The starting design is a nanobody modelled against a DUF6894 family protein from Sphingomonas, with its CDR3 loop lying across a target helix and the neighbouring strands and loops.

Target: MPRYRLHLRNEHIDSPDQEGVDLPDLHAARAMAVAGIRDVLAHEVQKGAIDLRGHVDITDDSGGVLETIQFRNAALVIGDSRPQSD

Starting design: DVQLVESGGGLVQPGGSLRLSCAASGRISSKNAMGWFRQAPGKEREFVVAISDDGSTKDAVSLEGRFTISRDNAKNTVYLQINSLRPEDTAVYYCASLRWAGLLLRPDPLFYGYWGQGTLVTVSS

Structure prediction before any mutation:
């Protein structure tokens, strides 16, 4: 099973993945990255904020970046388009 | 580097109690949730209990509340209190830390990025 490293970074968190994880393919790594981003978003919303800045870099074991997943692309935001002019 | 060191394992009688400790060193943030897993001979590693940096906990319902986790953030150490020990609690107990700060407490070991070497608990009559 290939080993991936999933490094999470936003304005408040810099969580390098020093151990990595064995997953069957990049699709599994992407699913795990999305799940982790959604956890961070859920935890922050309990504190009253949704901060969509940030990403996860999925790398191979040698450090090559295979894919970058933006926080904004890990969850669909519905019901808040833009502020009205005041 | 990051190291998790468990201690406190040993031989106990059924009905007894035991307290395990896990000291974290290196770059494990006090913001990372920590937890305990166990592995009995011939079985898969199973979730026992975890604690977040704010003291919130999640435990395996099947363990009937006999396992209590606590955390000393100043010492970067977590403790596992095991009460009413049974022979089926015989296992190697592993301390683990979630892969990222900010994660919700999860029973899935894939989300734990740092693991100790384990400490053996043996329950025998």
């Amino acid at each position: 099973m290939p080993r991936y490293r999933l490094h999470l970074r936003n304005e408040h968190i810099d969580s390098p993945d020093q151990e990595g994880v064995d997953l069957p393919d990049l699709h599994a790594a992407r699913a795990m990255a999305v799940a982790g981003i959604r956890d961070v978003l859920a935890h922050e919303v309990q504190k009253g904020a949704i901060d969509l800045r940030g990403h996860v870099d999925i790398t191979d074991d040698s450090g090559g970046v295979l894919e970058t997943i933006q926080f904004r692309n890990a969850a669909l935001v519905i019901g808040d388009s833009r502020p009205q002019s005041d | 580097d990051v190291q998790l060191v468990e201690s406190g394992g040993g031989l106990v009688q059924p009905g007894g109690s035991l307290r395990l400790s896990c000291a974290a060193s290196g770059r494990i943030s006090s913001k990372n949730a920590m937890g305990w897993f166990r592995q009995a001979p011939g079985k898969e590693r199973e979730f026992v209990v975890a604690i977040s940096d704010d003291g919130s906990t999640k435990d395996a319902v099947s363990l009937e509340g006999r396992f209590t986790i606590s955390r000393d953030n100043a010492k970067n150490t977590v403790y596992l209190q095991i009460n009413s020990l049974r022979p089926e609690d015989t296992a190697v107990y592993y301390c683990a830390s979630l892969r990222w700060a900010g994660l919700l407490l999860r029973p899935d070991p894939l989300f734990y990025g740092y693991w100790g070497q384990g400490t053996l608990v043996t329950v025998s009559s």

Binder Trp100 sits between strands and helix, while binder Arg99 and Arg106 form salt bridges with target Asp17 and Asp39. Numbering is sequential along each chain, and residues belong to the binder unless marked as the target's. All structures and binding outcomes here are computed, not measured.

## Mutant 1

In CDR3, Arg99 pairs with target Asp17, Phe111 rests on target Met32 and Ala35, and Gly113 and Tyr114 border target Glu19. What does p.Arg99Lys+p.Phe111Leu+p.Gly113Pro+p.Tyr114Leu do?

Result: The mutant ranks worse and has no reliable placement. No single mutation can be blamed.

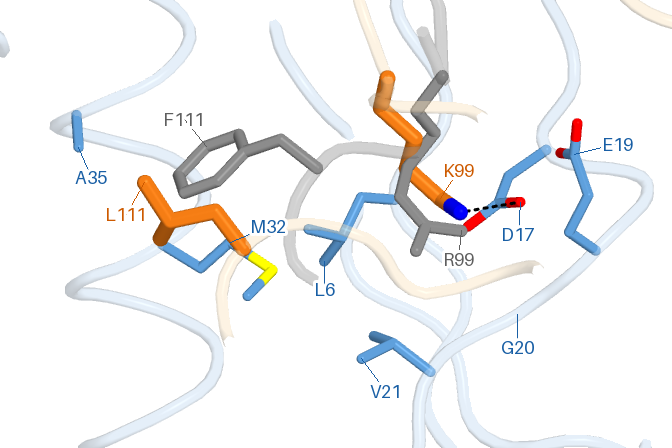
p.Arg99Lys+p.Phe111Leu with target Asp17 and Met32; old side chains are gray, new ones orange and target residues blue. Here and below, any dashes link polar atoms that lie close in one sampled model; the text counts only contacts that most of the models share.

## Mutant 2

Ser29, in CDR1, has no lasting target contact. Does p.Ser29Phe matter?

Result: The rank is about the same. Phenylalanine finds no partner either, and Tyr114 leaves target Glu19.

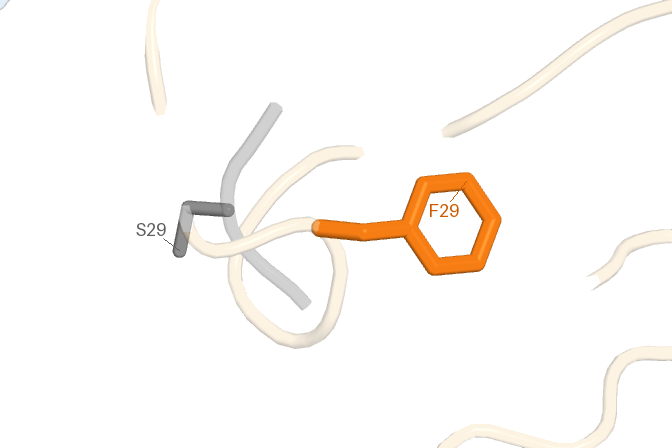
p.Ser29Phe, with no target residue near enough to draw.

## Mutant 3

CDR1's Lys31 lacks a steady partner. How does p.Lys31Arg fare?

Result: It ranks level with the parent sequence. Arginine only grazes target His12 and Ile13, probably too lightly to help.

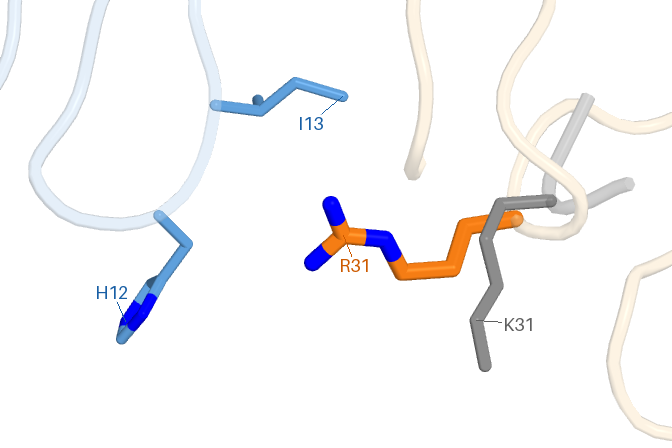
p.Lys31Arg with target His12 and Ile13.

## Mutant 4

Trp100 nestles against target Leu6, Leu8, Ser15 and Gly36, hydrogen-bonding to the target's Leu6 backbone. What follows from p.Trp100Phe?

Result: The modelled interaction gets weaker, with no dependable pose. Phenylalanine's smaller ring and missing NH donor are plausible causes.

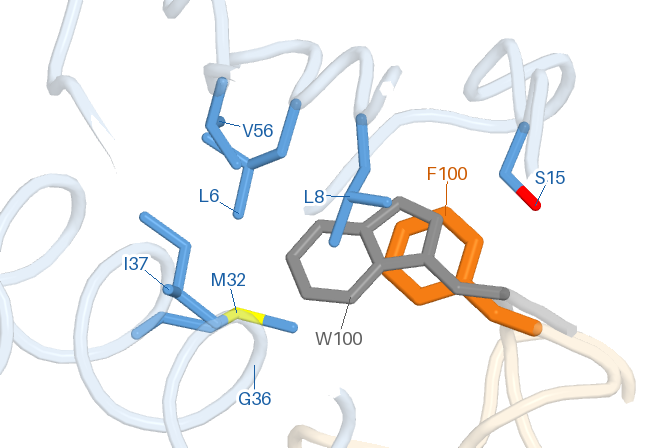
p.Trp100Phe with target Leu6, Leu8 and Gly36.

## Mutant 5

Tyr114 leans on target Glu19. What happens when p.Tyr114Phe removes its hydroxyl?

Result: The rank barely moves. The ring now meets target Gln18, and the hydroxyl seems dispensable.

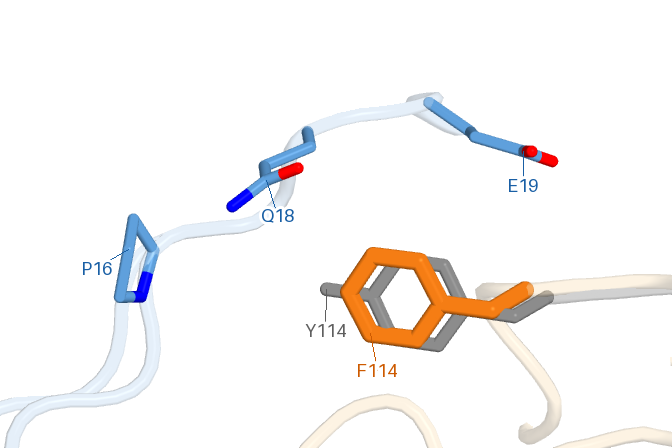
p.Tyr114Phe with target Gln18 and Glu19.

## Mutant 6

Lys31 and Asn32 lack steady partners, Leu104 contacts target Asp39 and His43, and Tyr114 meets target Glu19. How does p.Lys31Arg+p.Asn32Tyr+p.Leu104Lys+p.Tyr114Leu compare?

Result: It ranks better and becomes the parent sequence. Arg31 hydrogen-bonds to the target's His12 backbone, and Tyr32 to target Ser15. Lys104 and Leu114 keep their predecessors' packing partners. Elsewhere, Asp1 and Val2 reach target Gln18, and Asp53 bonds to target His43. Engaging CDR1 and placing positive charge near target Asp39 may both help, but their effects cannot be separated.

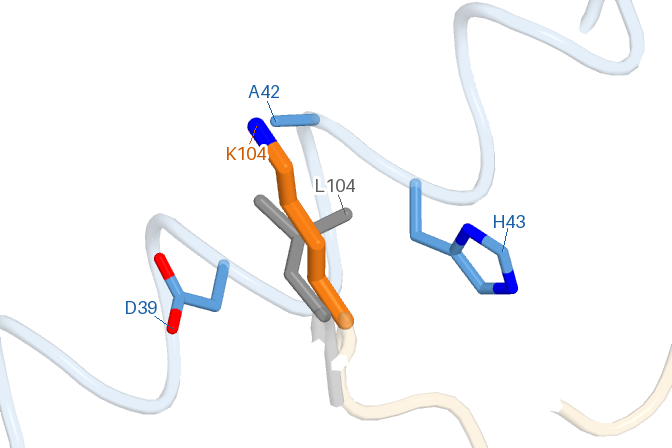
p.Leu104Lys with target Asp39 and His43.

## Mutant 7

Trp100 now also touches target Ala33, Ile37 and Val56. What does p.Trp100Phe do here?

Result: It ranks far worse and cannot be placed with confidence. This largely hydrophobic pocket appears to need tryptophan's bulk, its hydrogen bond, or both.

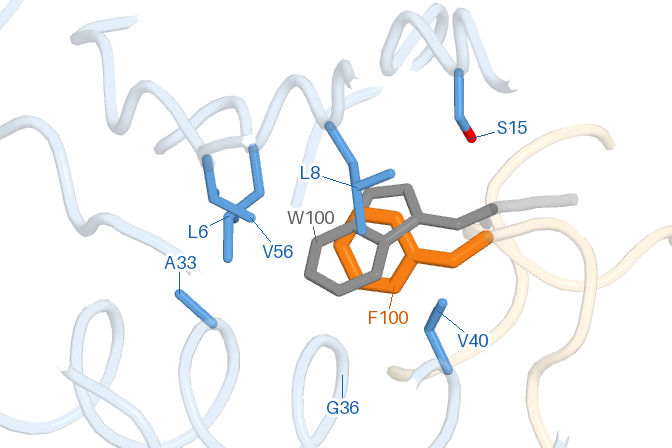
p.Trp100Phe with target Leu6, Ala33 and Val56.

## Mutant 8

Ser29 still has no steady partner. How does p.Ser29Phe fare in this background?

Result: The modelled interaction gets stronger, and the mutation is carried forward. Phe29 makes no lasting contact. The Lys104 backbone gains a bond to target Asp39, but other contacts disappear, leaving the improvement unexplained.

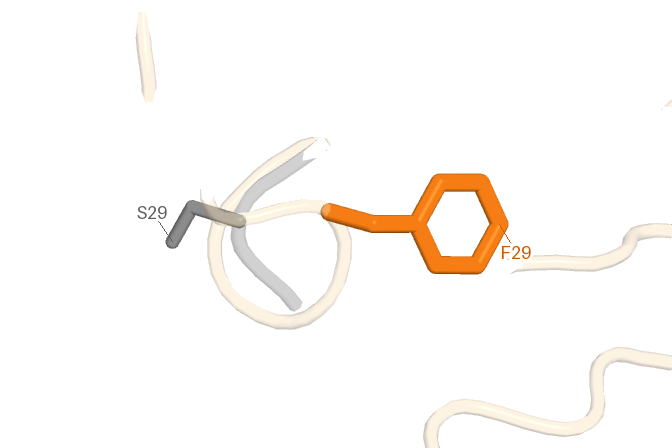
p.Ser29Phe, with no target residue within drawing range.

## Mutant 9

Ala101, in CDR3, touches target Ile13 and bonds through its backbone to target Ser15. What does p.Ala101Tyr change?

Result: The rank holds roughly steady. Tyrosine keeps the packing and bonds to target Glu44 instead, perhaps an even trade.

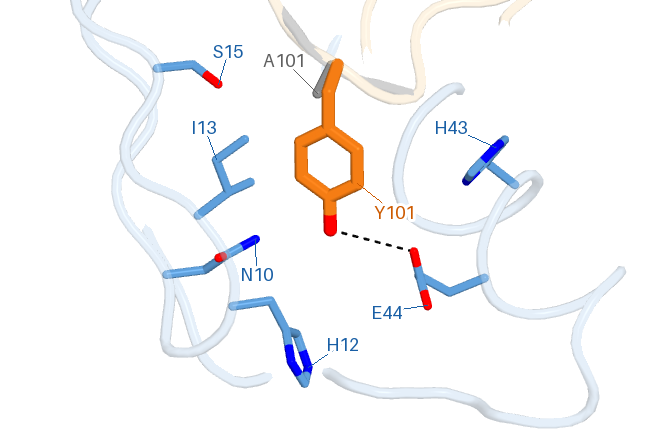
p.Ala101Tyr with target Ile13, Ser15 and Glu44.

## Mutant 10

Tyr32 and Ala101 bond to target Ser15, CDR2's Asp53 bonds to target His43, and Leu114 meets target Glu19. What comes of p.Tyr32Asn+p.Asp53Glu+p.Ala101Val+p.Leu114Thr?

Result: The modelled interaction gets much weaker. Asn32 and Thr114 disengage, Glu53 merely brushes target His43, and Val101 retains only target Ile13. The losses probably add up.

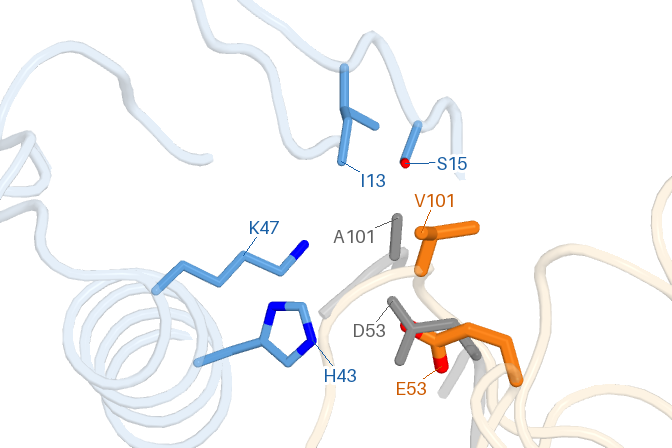
p.Ala101Val+p.Asp53Glu with target Ile13, Ser15 and His43.

## Mutant 11

Arg31 lies against target Ile13. How does p.Arg31Thr rank?

Result: About the same, although threonine loses that contact, which suggests it contributes little.

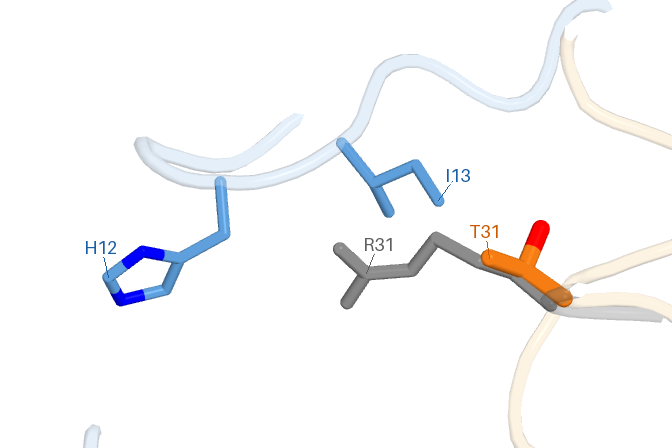
p.Arg31Thr with target His12 and Ile13.

## Mutant 12

Gly113 skims the target's Asp17 and Glu19. What is the effect of p.Gly113Lys?

Result: The mutant ranks far worse. Lys113 bonds to target Ser15, Tyr32 loses its bond there, and Asp1 and Val2 leave target Gln18. Despite the nearby acids, a long side chain seems to displace useful contacts.

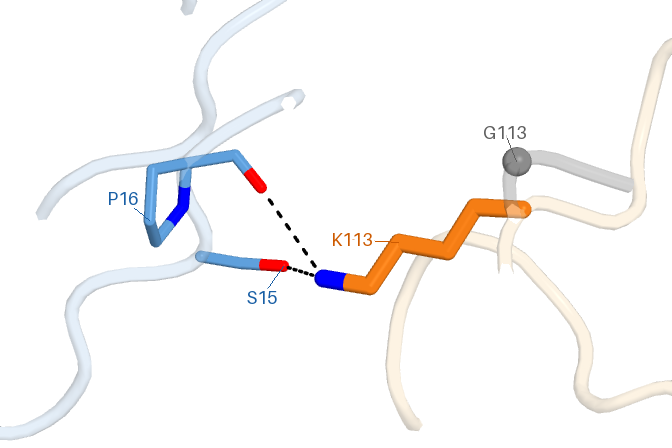
p.Gly113Lys with target Ser15 and Pro16.

## Mutant 13

CDR3's Gly102 lightly touches the target helix at Asp39, Val40 and His43. Where does p.Gly102Asn rank?

Result: Far worse than the parent sequence. Asparagine meets target Ile13, and Lys104 loses its backbone bond to target Asp39. Packing increases elsewhere, but the loop may depend on glycine's small size or backbone freedom.

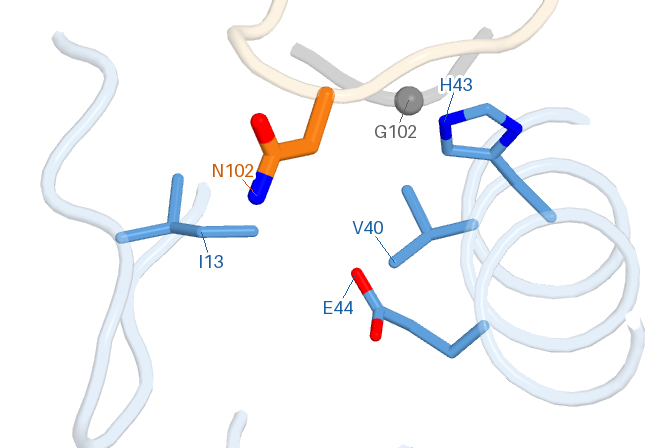
p.Gly102Asn with target Ile13, Val40 and His43.

## Mutant 14

Leu110, in CDR3, just reaches target Val21, Asp22, Leu23 and Met32. What does p.Leu110Lys bring?

Result: The modelled interaction gets stronger, making this the parent sequence. Lysine settles against target Val21. Its charged tip may suit this acidic loop, although no salt bridge appears.

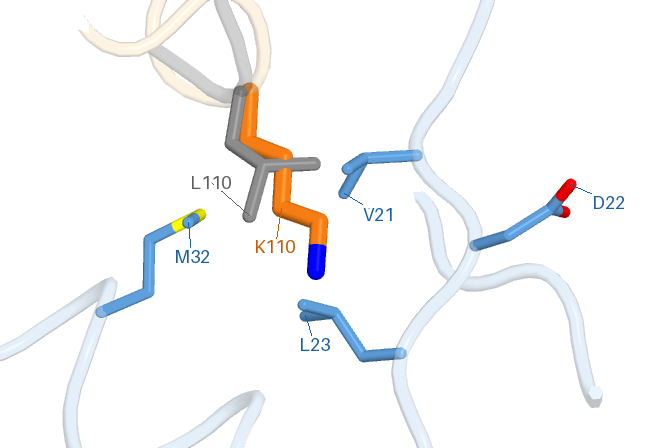
p.Leu110Lys with target Val21, Asp22 and Met32.

## Mutant 15

Arg31 bonds to the target's His12 backbone and touches target Ile13. Does p.Arg31Lys make a difference?

Result: The rank is essentially unchanged. Lysine keeps the packing without the hydrogen bond, so that bond looks optional.

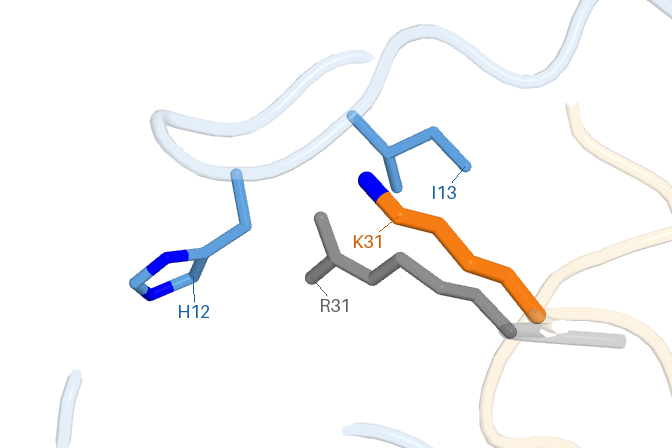
p.Arg31Lys with target His12 and Ile13.

## Mutant 16

Asp53 hydrogen-bonds to target His43 and forms a salt bridge with target Lys47. How does p.Asp53Asn do?

Result: It ranks worse. Asparagine, similar in size but neutral, holds neither partner. Charge probably matters, and so may length, since glutamate barely engaged in mutant 10.

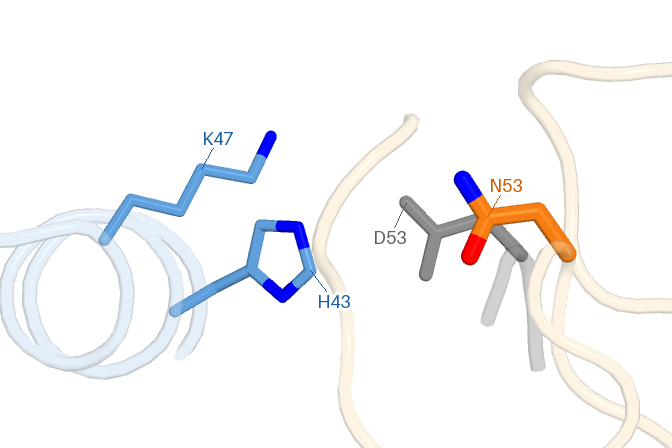
p.Asp53Asn with target His43 and Lys47.

## Mutant 17

Tyr32 bonds to target Ser15, Gly102 skirts the helix, and Arg99 and Arg106 pair with target Asp17 and Asp39. What follows from p.Tyr32Asn+p.Arg99Lys+p.Gly102Tyr+p.Arg106Met?

Result: The modelled interaction gets much weaker, and no trustworthy pose emerges. Replacing Gly102 could suffice, given mutant 13, but no mutation is isolated here.

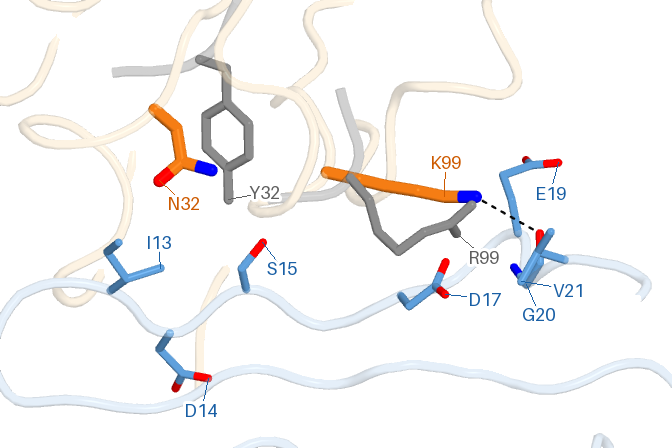
p.Arg99Lys+p.Tyr32Asn with target Ser15, Asp17 and Val21.

## Mutant 18

Lys110 rests on target Val21. How does p.Lys110Ile compare?

Result: It ranks worse, even though isoleucine touches both target Val21 and Met32. Leucine and isoleucine both trail lysine, suggesting that charge or polarity counts for more here than hydrophobic contact.

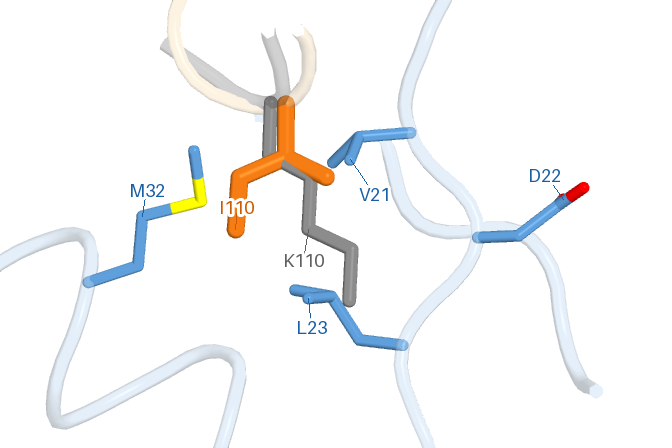
p.Lys110Ile with target Val21, Asp22 and Met32.

## What the predictions favor

Mutant 14 is the best design, ranking far better than the start, with a moderately confident predicted interface. It carries p.Ser29Phe+p.Lys31Arg+p.Asn32Tyr+p.Leu104Lys+p.Leu110Lys+p.Tyr114Leu.

Final design: DVQLVESGGGLVQPGGSLRLSCAASGRIFSRYAMGWFRQAPGKEREFVVAISDDGSTKDAVSLEGRFTISRDNAKNTVYLQINSLRPEDTAVYYCASLRWAGLKLRPDPKFYGLWGQGTLVTVSS

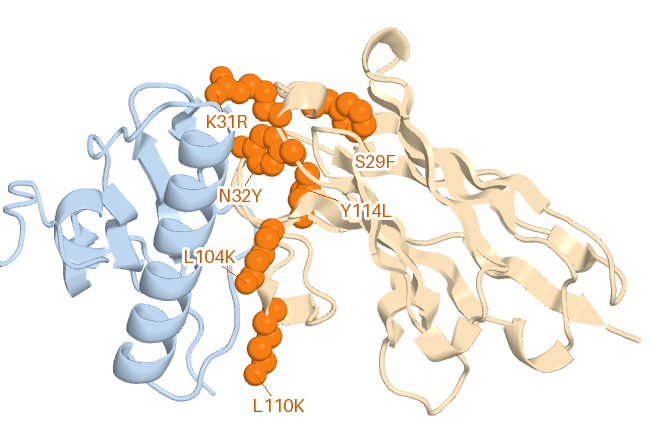
The final complex, with the target pale blue, the binder pale orange and side chains that differ from the start as orange spheres.

The predictions favor tryptophan at 100, filling the pocket between the target's strands and helix, and glycine at 102 and 113. Around that core they prefer aspartate at 53, facing target His43 and Lys47, and lysine at 110, beside the acidic loop. Arg99, Lys104 and Arg106 face target aspartates, Tyr32 bonds to target Ser15, and Phe111 covers target Met32, though these positions were only changed in groups.

Position 31 is tolerant, and 101 and 114 each accept some variation. Phe29 helps in one background only, for no evident reason. The changes to avoid are shrinking Trp100, adding bulk at either glycine, neutralizing Asp53 and making position 110 hydrophobic.